The target is a sporulation protein from Bacillota, or possibly one domain of it: MGGLKDKAELLADRLELPPDALAGAVKLTVNGRRRVLIENHCGIITYEDTVIAVDCGGMKAVIRGDELTLGAMDKQDMLITGRILSIEFE

The starting design is a minibinder of 66 residues: MEKFKYYYIFYKNKDGEIFEKLIKVPRSGRPSSSAIIEIWDLMKEYDGVFFQVDEEDAKEIEEELN

This is the structural model for those sequences.
Amino acid sequence: MGGLKDKAELLADRLELPPDALAGAVKLTVNGRRRVLIENHCGIITYEDTVIAVDCGGMKAVIRGDELTLGAMDKQDMLITGRILSIEFE
Amino acid sequence: MEKFKYYYIFYKNKDGEIFEKLIKVPRSGRPSSSAIIEIWDLMKEYDGVFFQVDEEDAKEIEEELN
């Protein structure tokens, strides 16, 4: 059964997300057009295949694209994957 | 096209006990948004993490949790 090994790997991978040296500031790390890591988020506002909106405190980050999904999330970090077309701050 | 997404939720309560939970949410739309927001509320309270798993892994996790 590969699922138990996969579960342990998924958990370990998520727990190793890099910390931000400047505590409290929102930080977006974009890898290509496939992955956005958001550190120090304030939660999810909208969750759709084509739009994910994230509360970042005094502003909102709006990720638009296709097949967007929330890959992982804890109270500090959020991983969004899919085909990213734009990232806007409002 | 998948109609559902599966999330594995790992969280630790105030007593240090570790809980694991699997949830099934619609792929998109208001019910999916509502479910994700509910998971976020749980995570804020209990210092947890959740991540998406595929259907095969979800079935295996369910077997272990039962």
């Amino acid at each position: 059964m590969g699922g138990l090994k996969d579960k342990a790997e998924l958990l370990a991978d998520r727990l190793e997300l890099p910390p931000d040296a400047l505590a409290g500031a929102v930080k977006l790390t974009v890898n290509g057009r496939r992955r956005v890591l958001i550190e120090n988020h304030c939660g999810i506002i909208t969750y759709e295949d084509t739009v994910i909106a994230v509360d970042c405190g005094g502003m909102k980050a709006v990720i638009r694209g296709d097949e967007l999904t929330l890959g992982a999330m804890d109270k500090q970090d959020m991983l969004i994957t899919g085909r990213i077309l734009s990232i806007e701050f409002e | 096209m998948e109609k559902f997404k599966y999330y594995y939720i790992f969280y630790k309560n105030k007593d240090g006990e570790i809980f694991e939970k699997l949830i099934k949410v619609p792929r998109s739309g208001r019910p999916s948004s509502s479910a994700i927001i509910e998971i976020w509320d749980l995570m804020k309270e209990y210092d947890g993490v959740f991540f998406q798993v595929d259907e095969e892994d979800a079935k295996e996790i369910e077997e272990e949790l039962n």

The site centres on two target segments, H41 to Y47 and T69 to K75. Binder strand 3 pairs with the latter through backbone hydrogen bonds from F50 and Q52 to target M73 and G71. Binder helix 1 sets I36 against target I44 and Y47, and W40 against target H41, C42, G43, M73 and K75. All structures and outcomes here are computed, and experiments might show different effects on binding.

Each variant is made from, and compared with, the best design so far, called the baseline. Residues belong to the binder unless marked as the target's.

Y7F+F50L is predicted to strengthen binding and becomes the baseline. In strand 1, Y7 hydrogen-bonds to target Y47 and the backbone of target L70, whereas F7, lacking the hydroxyl, packs against both. L50 keeps the strand pairing but gives up packing on target M73, which M43 now meets. Nonpolar contact may suit this patch, although the two effects cannot be separated.

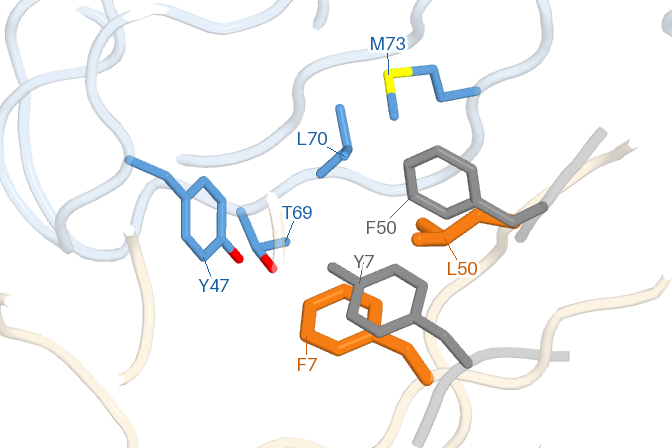
F50L and Y7F, with old side chains in gray, new ones in orange, and target Y47, T69, L70 and M73 in blue. Throughout, dashed lines are the polar contacts of just the one model drawn; some don't hold up in repeat predictions, and the text doesn't count them.

I36F+W40E+D57F is predicted to be deleterious. The variant cannot be placed reliably on the target, so its contacts are unknown. D57 has no stable contact to lose, and the likelier causes are a carboxylate replacing the broad W40 ring or crowding at position 36.

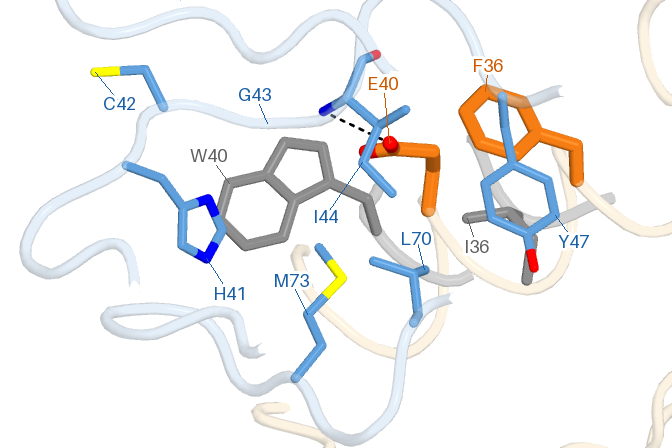
W40E and I36F beside target H41 to I44, Y47 and M73.

With Q52Y+E64K, predicted affinity falls sharply, and no dependable complex emerges. The Q52 amide hydrogen-bonds to target T69, an arrangement that a bulky tyrosine probably cannot reproduce. E64, in helix 2, has no persistent partner in the baseline.

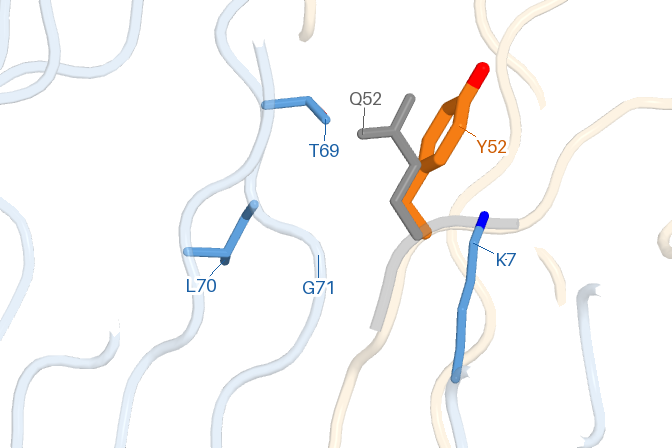
Q52Y with target K7, T69, L70 and G71.

F7Y+I37L+I61V is a poorer predicted binder, of uncertain pose. It returns a hydroxyl to the ring lying against target Y47 and L70, reshapes the side chain on target I44, and shortens a residue without steady contact. A cost for the hydroxyl would agree with the first variant, but is not isolated.

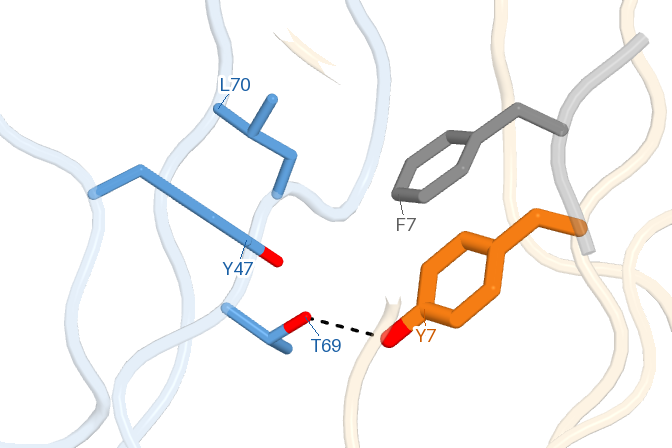
F7Y with target Y47, T69 and L70.

K5V+D47I+V49P+E60K is predicted to weaken binding greatly and yields no trustworthy pose. It removes the K5 amine that bonds to target Y47 and L68, and the D47 carboxylate that pairs with target K75. Proline, which lacks a backbone amide hydrogen, may also distort strand 3.

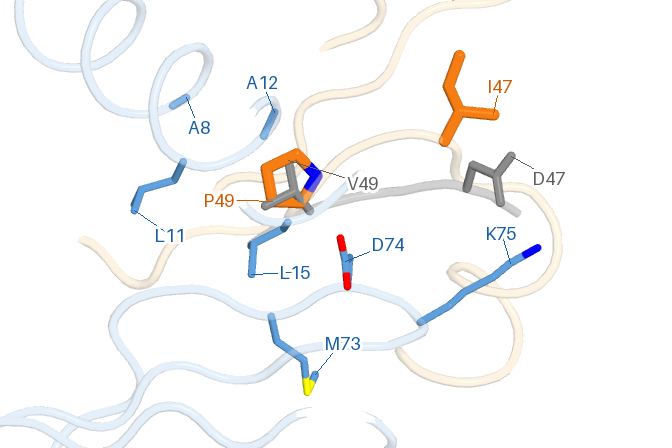
V49P and D47I near target L11, L15 and M73 to K75.

Predicted binding is reduced by F7Y+K21E+V49P+L50F, again without a well-defined complex. Reversing both earlier substitutions beside target L70 and placing proline in the pairing strand are each plausible causes. K21 makes no lasting contact in the baseline.

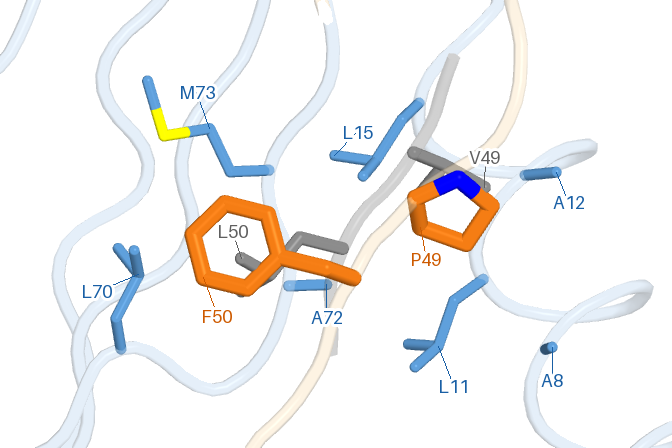
L50F and V49P near target L11, L70, A72 and M73.

S33Q+D57E is predicted to be beneficial and is carried forward. In helix 1, S33 hydrogen-bonds to the backbone of target Y47, and the longer glutamine also reaches that of target I45. E57 has no steady partner at this stage. Elsewhere, Q52 gains hydrogen bonds while K5 loses them, so the benefit may reflect a wider adjustment.

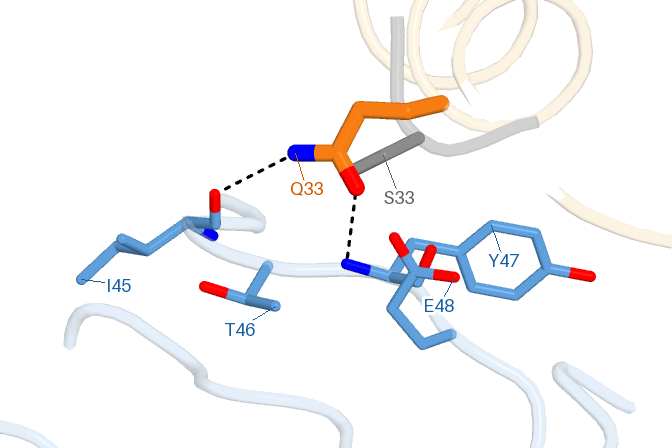
S33Q alongside target I45 to E48.

Predicted affinity rises with S32A+L42I+M43L+V49I, which becomes the baseline. A32 and L43 preserve packing on target Y47 and M73, respectively, and I42 has no regular contact. The larger I49 packs on target D74, which position 43 relinquishes, and K5 recovers its hydrogen bonds. A closer nonpolar fit is plausible, but no single substitution can be credited.

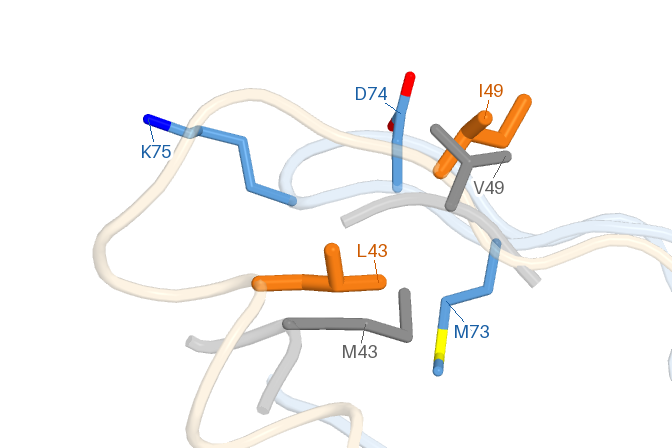
M43L and V49I with target M73, D74 and K75.

F7M+G29E+Q52M is predicted to weaken binding. Position 7 loses its packing on target L70, and loop position 29 its backbone hydrogen bond to target Y47, perhaps because that bond needs glycine's flexibility. M52 retains the strand pairing but has no side-chain amide to offer target T69. The K5 hydrogen bonds also disappear.

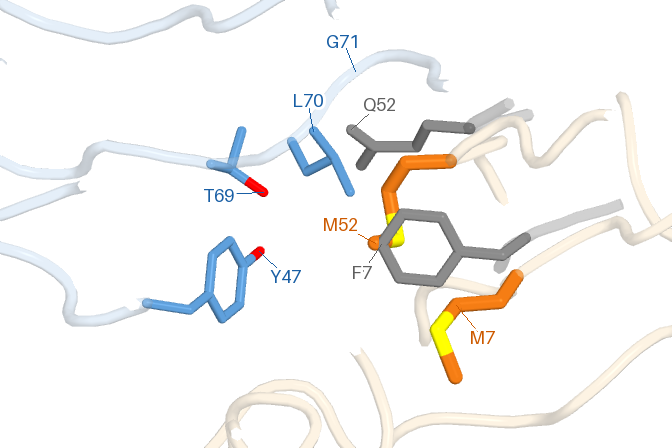
Q52M and F7M near target Y47 and T69 to G71, with the old binder superposed on the new pose.

K3P+F10V+K12R+F51M is a better predicted binder, and all four substitutions are kept. The contacts do not explain this well. Positions 3, 10 and 12 make no steady contact before or after, M51 only grazes target A72 where F51 packs, and Q52 adds packing on target G71.

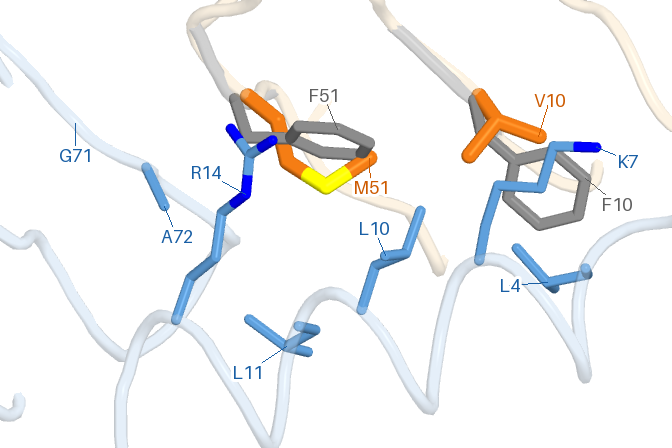
F51M and F10V near target L4, L11, G71 and A72, with the old binder superposed on the new pose.

I36E+M51L is predicted to be strongly deleterious. I36 lies against target I44, Y47 and L70, and glutamate retains only the first two. Removing water from a charge in this hydrophobic patch is probably costly enough to outweigh the new packing of L51 on target A8 and L11.

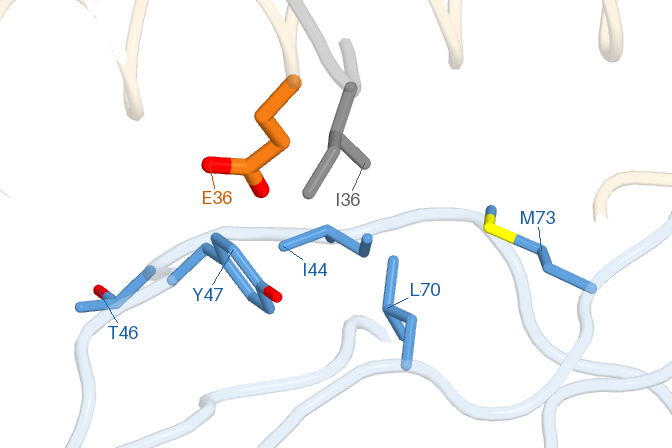
I36E among target I44, T46, Y47, L70 and M73.

Predicted binding is essentially unchanged by I37K+I49L, so the baseline stands. K37 hydrogen-bonds to the backbone of target I45, and L49 packs on target L11 instead of target D74. The loss of a hydrogen bond from G29 to target E48 may offset any gain.

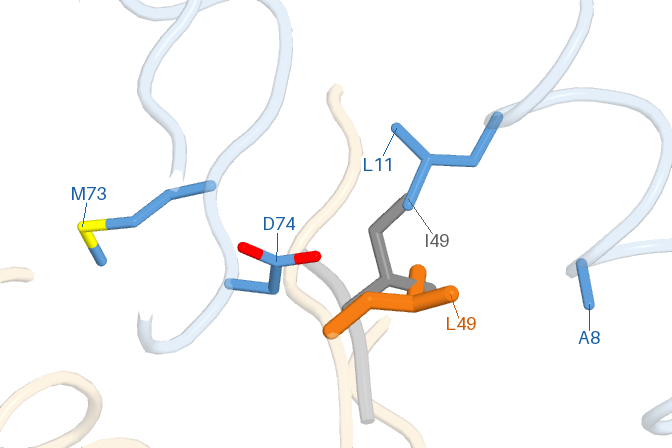
I49L with target A8, L11, M73 and D74.

E45Q+I49N is predicted to be roughly neutral and is not retained. Position 45 remains at the edge of contact with target K75, while N49 loses the packing on target D74, suggesting that this contact contributes little.

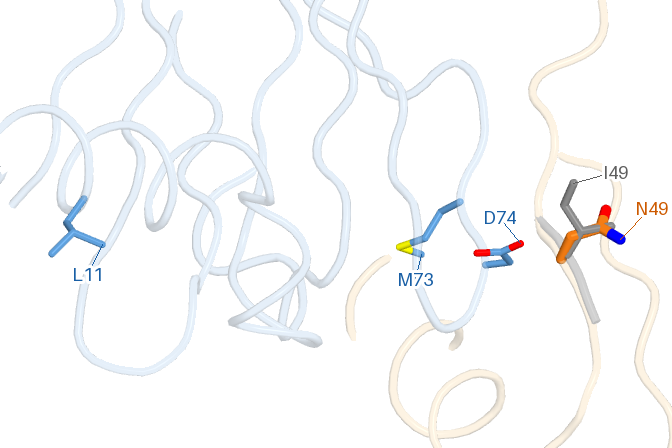
I49N with target L11, M73 and D74.

With V10A+W40N, predicted affinity falls steeply. W40 spans both target segments, whereas the small asparagine only touches target G43 and hydrogen-bonds to the backbone of target I44. The binder shifts, and K5 loses its hydrogen bonds. Since position 10 has no steady contact in either design, the missing ring is the likelier cause.

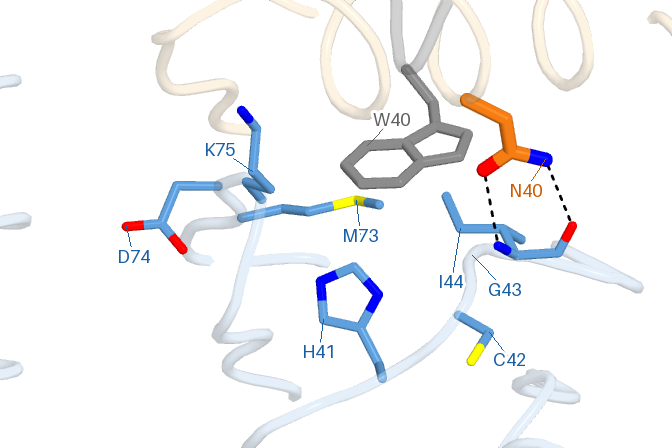
W40N with target H41 to I44 and M73 to K75.

A32Q+I37V+L50M is a poorer predicted binder. Q32 still rests on target Y47, V37 withdraws from marginal contact, and M50 adds packing on target A72 and M73. However, F7 leaves target L70, and S28 and G29 lose contact with target E48, so the longer side chains may fit at their neighbours' expense.

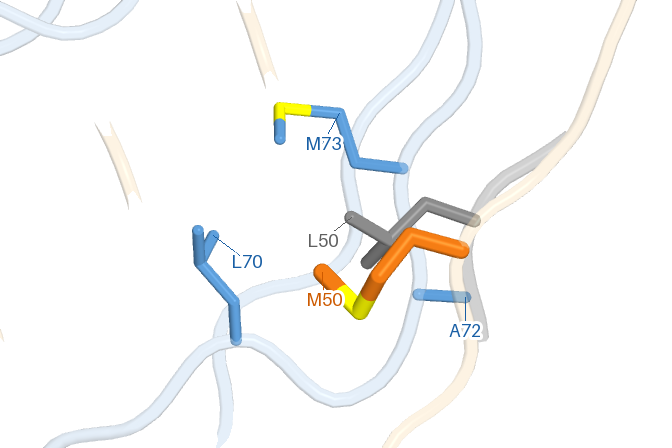
L50M with target L70, A72 and M73.

Predicted binding is greatly reduced by W40T+Q52S, and the binder's placement becomes unreliable. These short hydroxyl side chains probably can neither cover the tryptophan's surface nor reach target T69 as glutamine does.

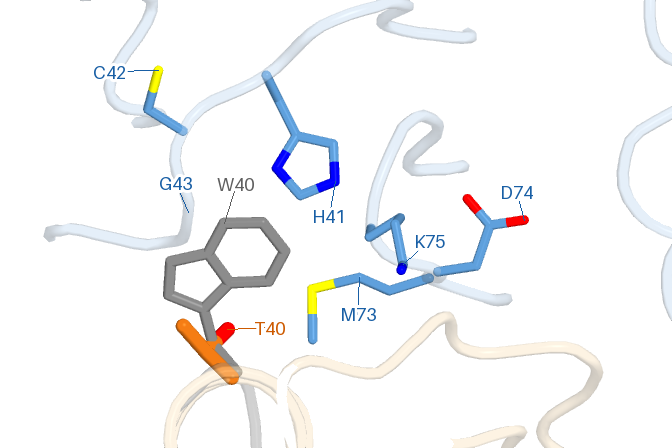
W40T near target H41 to G43 and M73 to K75, with the variant superposed on the earlier pose.

P31V+I37L+Y46N is predicted to strengthen binding and is adopted. L37 packs on target I44, which I37 only brushes. W40 also gains contact with target I44, and M51 with target L11, while positions 31 and 46 remain peripheral. Better packing may outweigh the hydrogen bonds lost from Q33 and W40. I37L also occurs in an earlier, poorer variant, so it does not guarantee a gain.

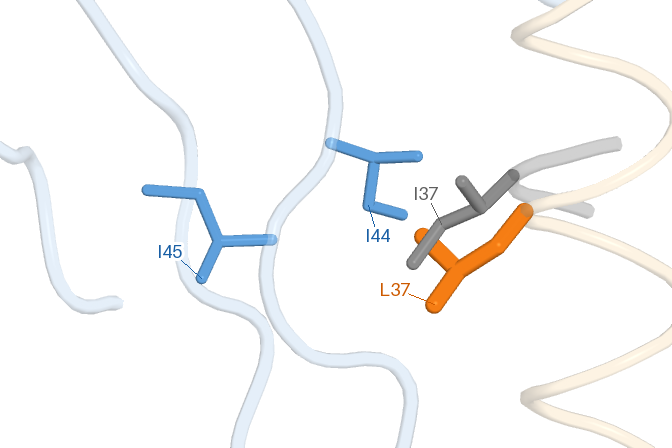
I37L with target I44 and I45.

R27D+L43H+G48I+I61V is predicted to weaken binding severely. The salt bridge from R27 to target D49 gives way to two neighbouring negative charges, and H43 loses the leucine's packing on target M73. I48 adds bulk with little contact, V61 meets target L4, and the pose shifts. Repulsion and lost packing probably both contribute.

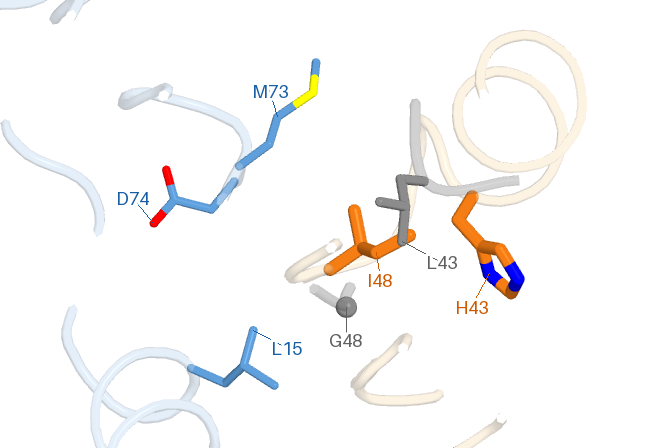
G48I and L43H with target L15, M73 and D74.

E20K+I36M+E64L+L65I is predicted to be deleterious. M36 keeps the contacts with target I44 and Y47 and adds target L70, but W40 loses target I44. The other substituted residues have no stable contacts. Flexible methionine may fit less well than isoleucine, although the contacts leave the cause unclear.

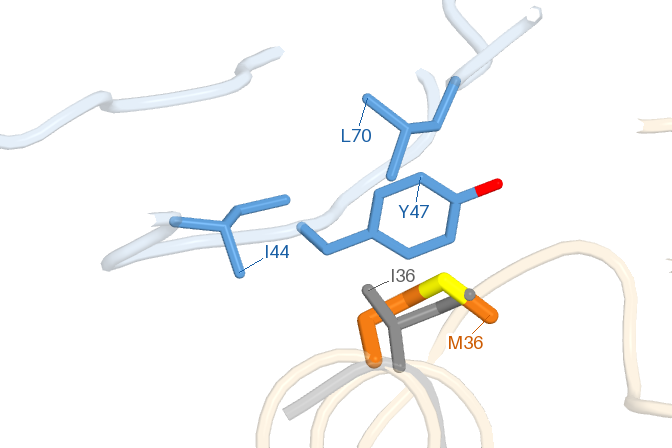
I36M with target I44, Y47 and L70.

The best design is therefore the baseline established by P31V+I37L+Y46N, a far better predicted binder than the start: MEPFKYFYIVYRNKDGEIFEKLIKVPRSGRVAQSAILEIWDILKENDGILMQVDEEEAKEIEEELN

It carries K3P+Y7F+F10V+K12R+P31V+S32A+S33Q+I37L+L42I+M43L+Y46N+V49I+F50L+F51M+D57E. In its confidently modelled interface, V10 also packs on target L4, and E57 forms a salt bridge with target R14.

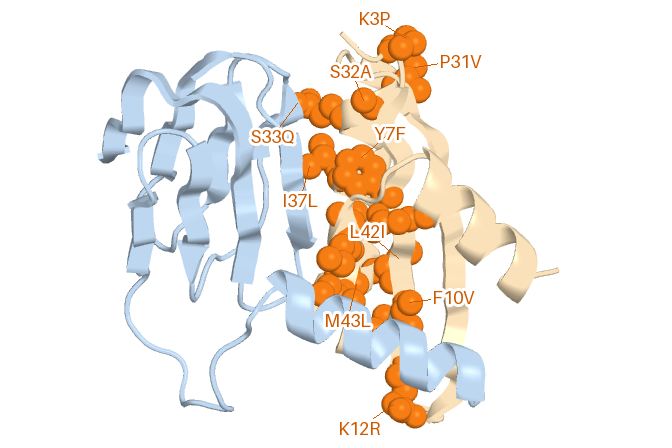
The final complex, with the target in pale blue, the binder in pale orange and side chains that differ from the start as orange spheres.

Because every variant combines substitutions, preferences at single positions remain inferences. The predictions favor a strand paired with target G71 and M73, with leucine at position 50 and glutamine at 52 bonding to target T69. Beside it, they favor a helix with tryptophan at 40 bridging both target segments, isoleucine at 36, leucines at 37 and 43, and glutamine at 33 reaching the target backbone. Phenylalanine at 7 covers target L70, while K5 supplies hydrogen bonds and R27 and D47 complement target D49 and K75. Position 49 is comparatively tolerant. The predictions disfavor small polar residues at 40, replacement of Q52, charge or extra bulk at 36, proline in the pairing strand, and an acidic residue facing target D49.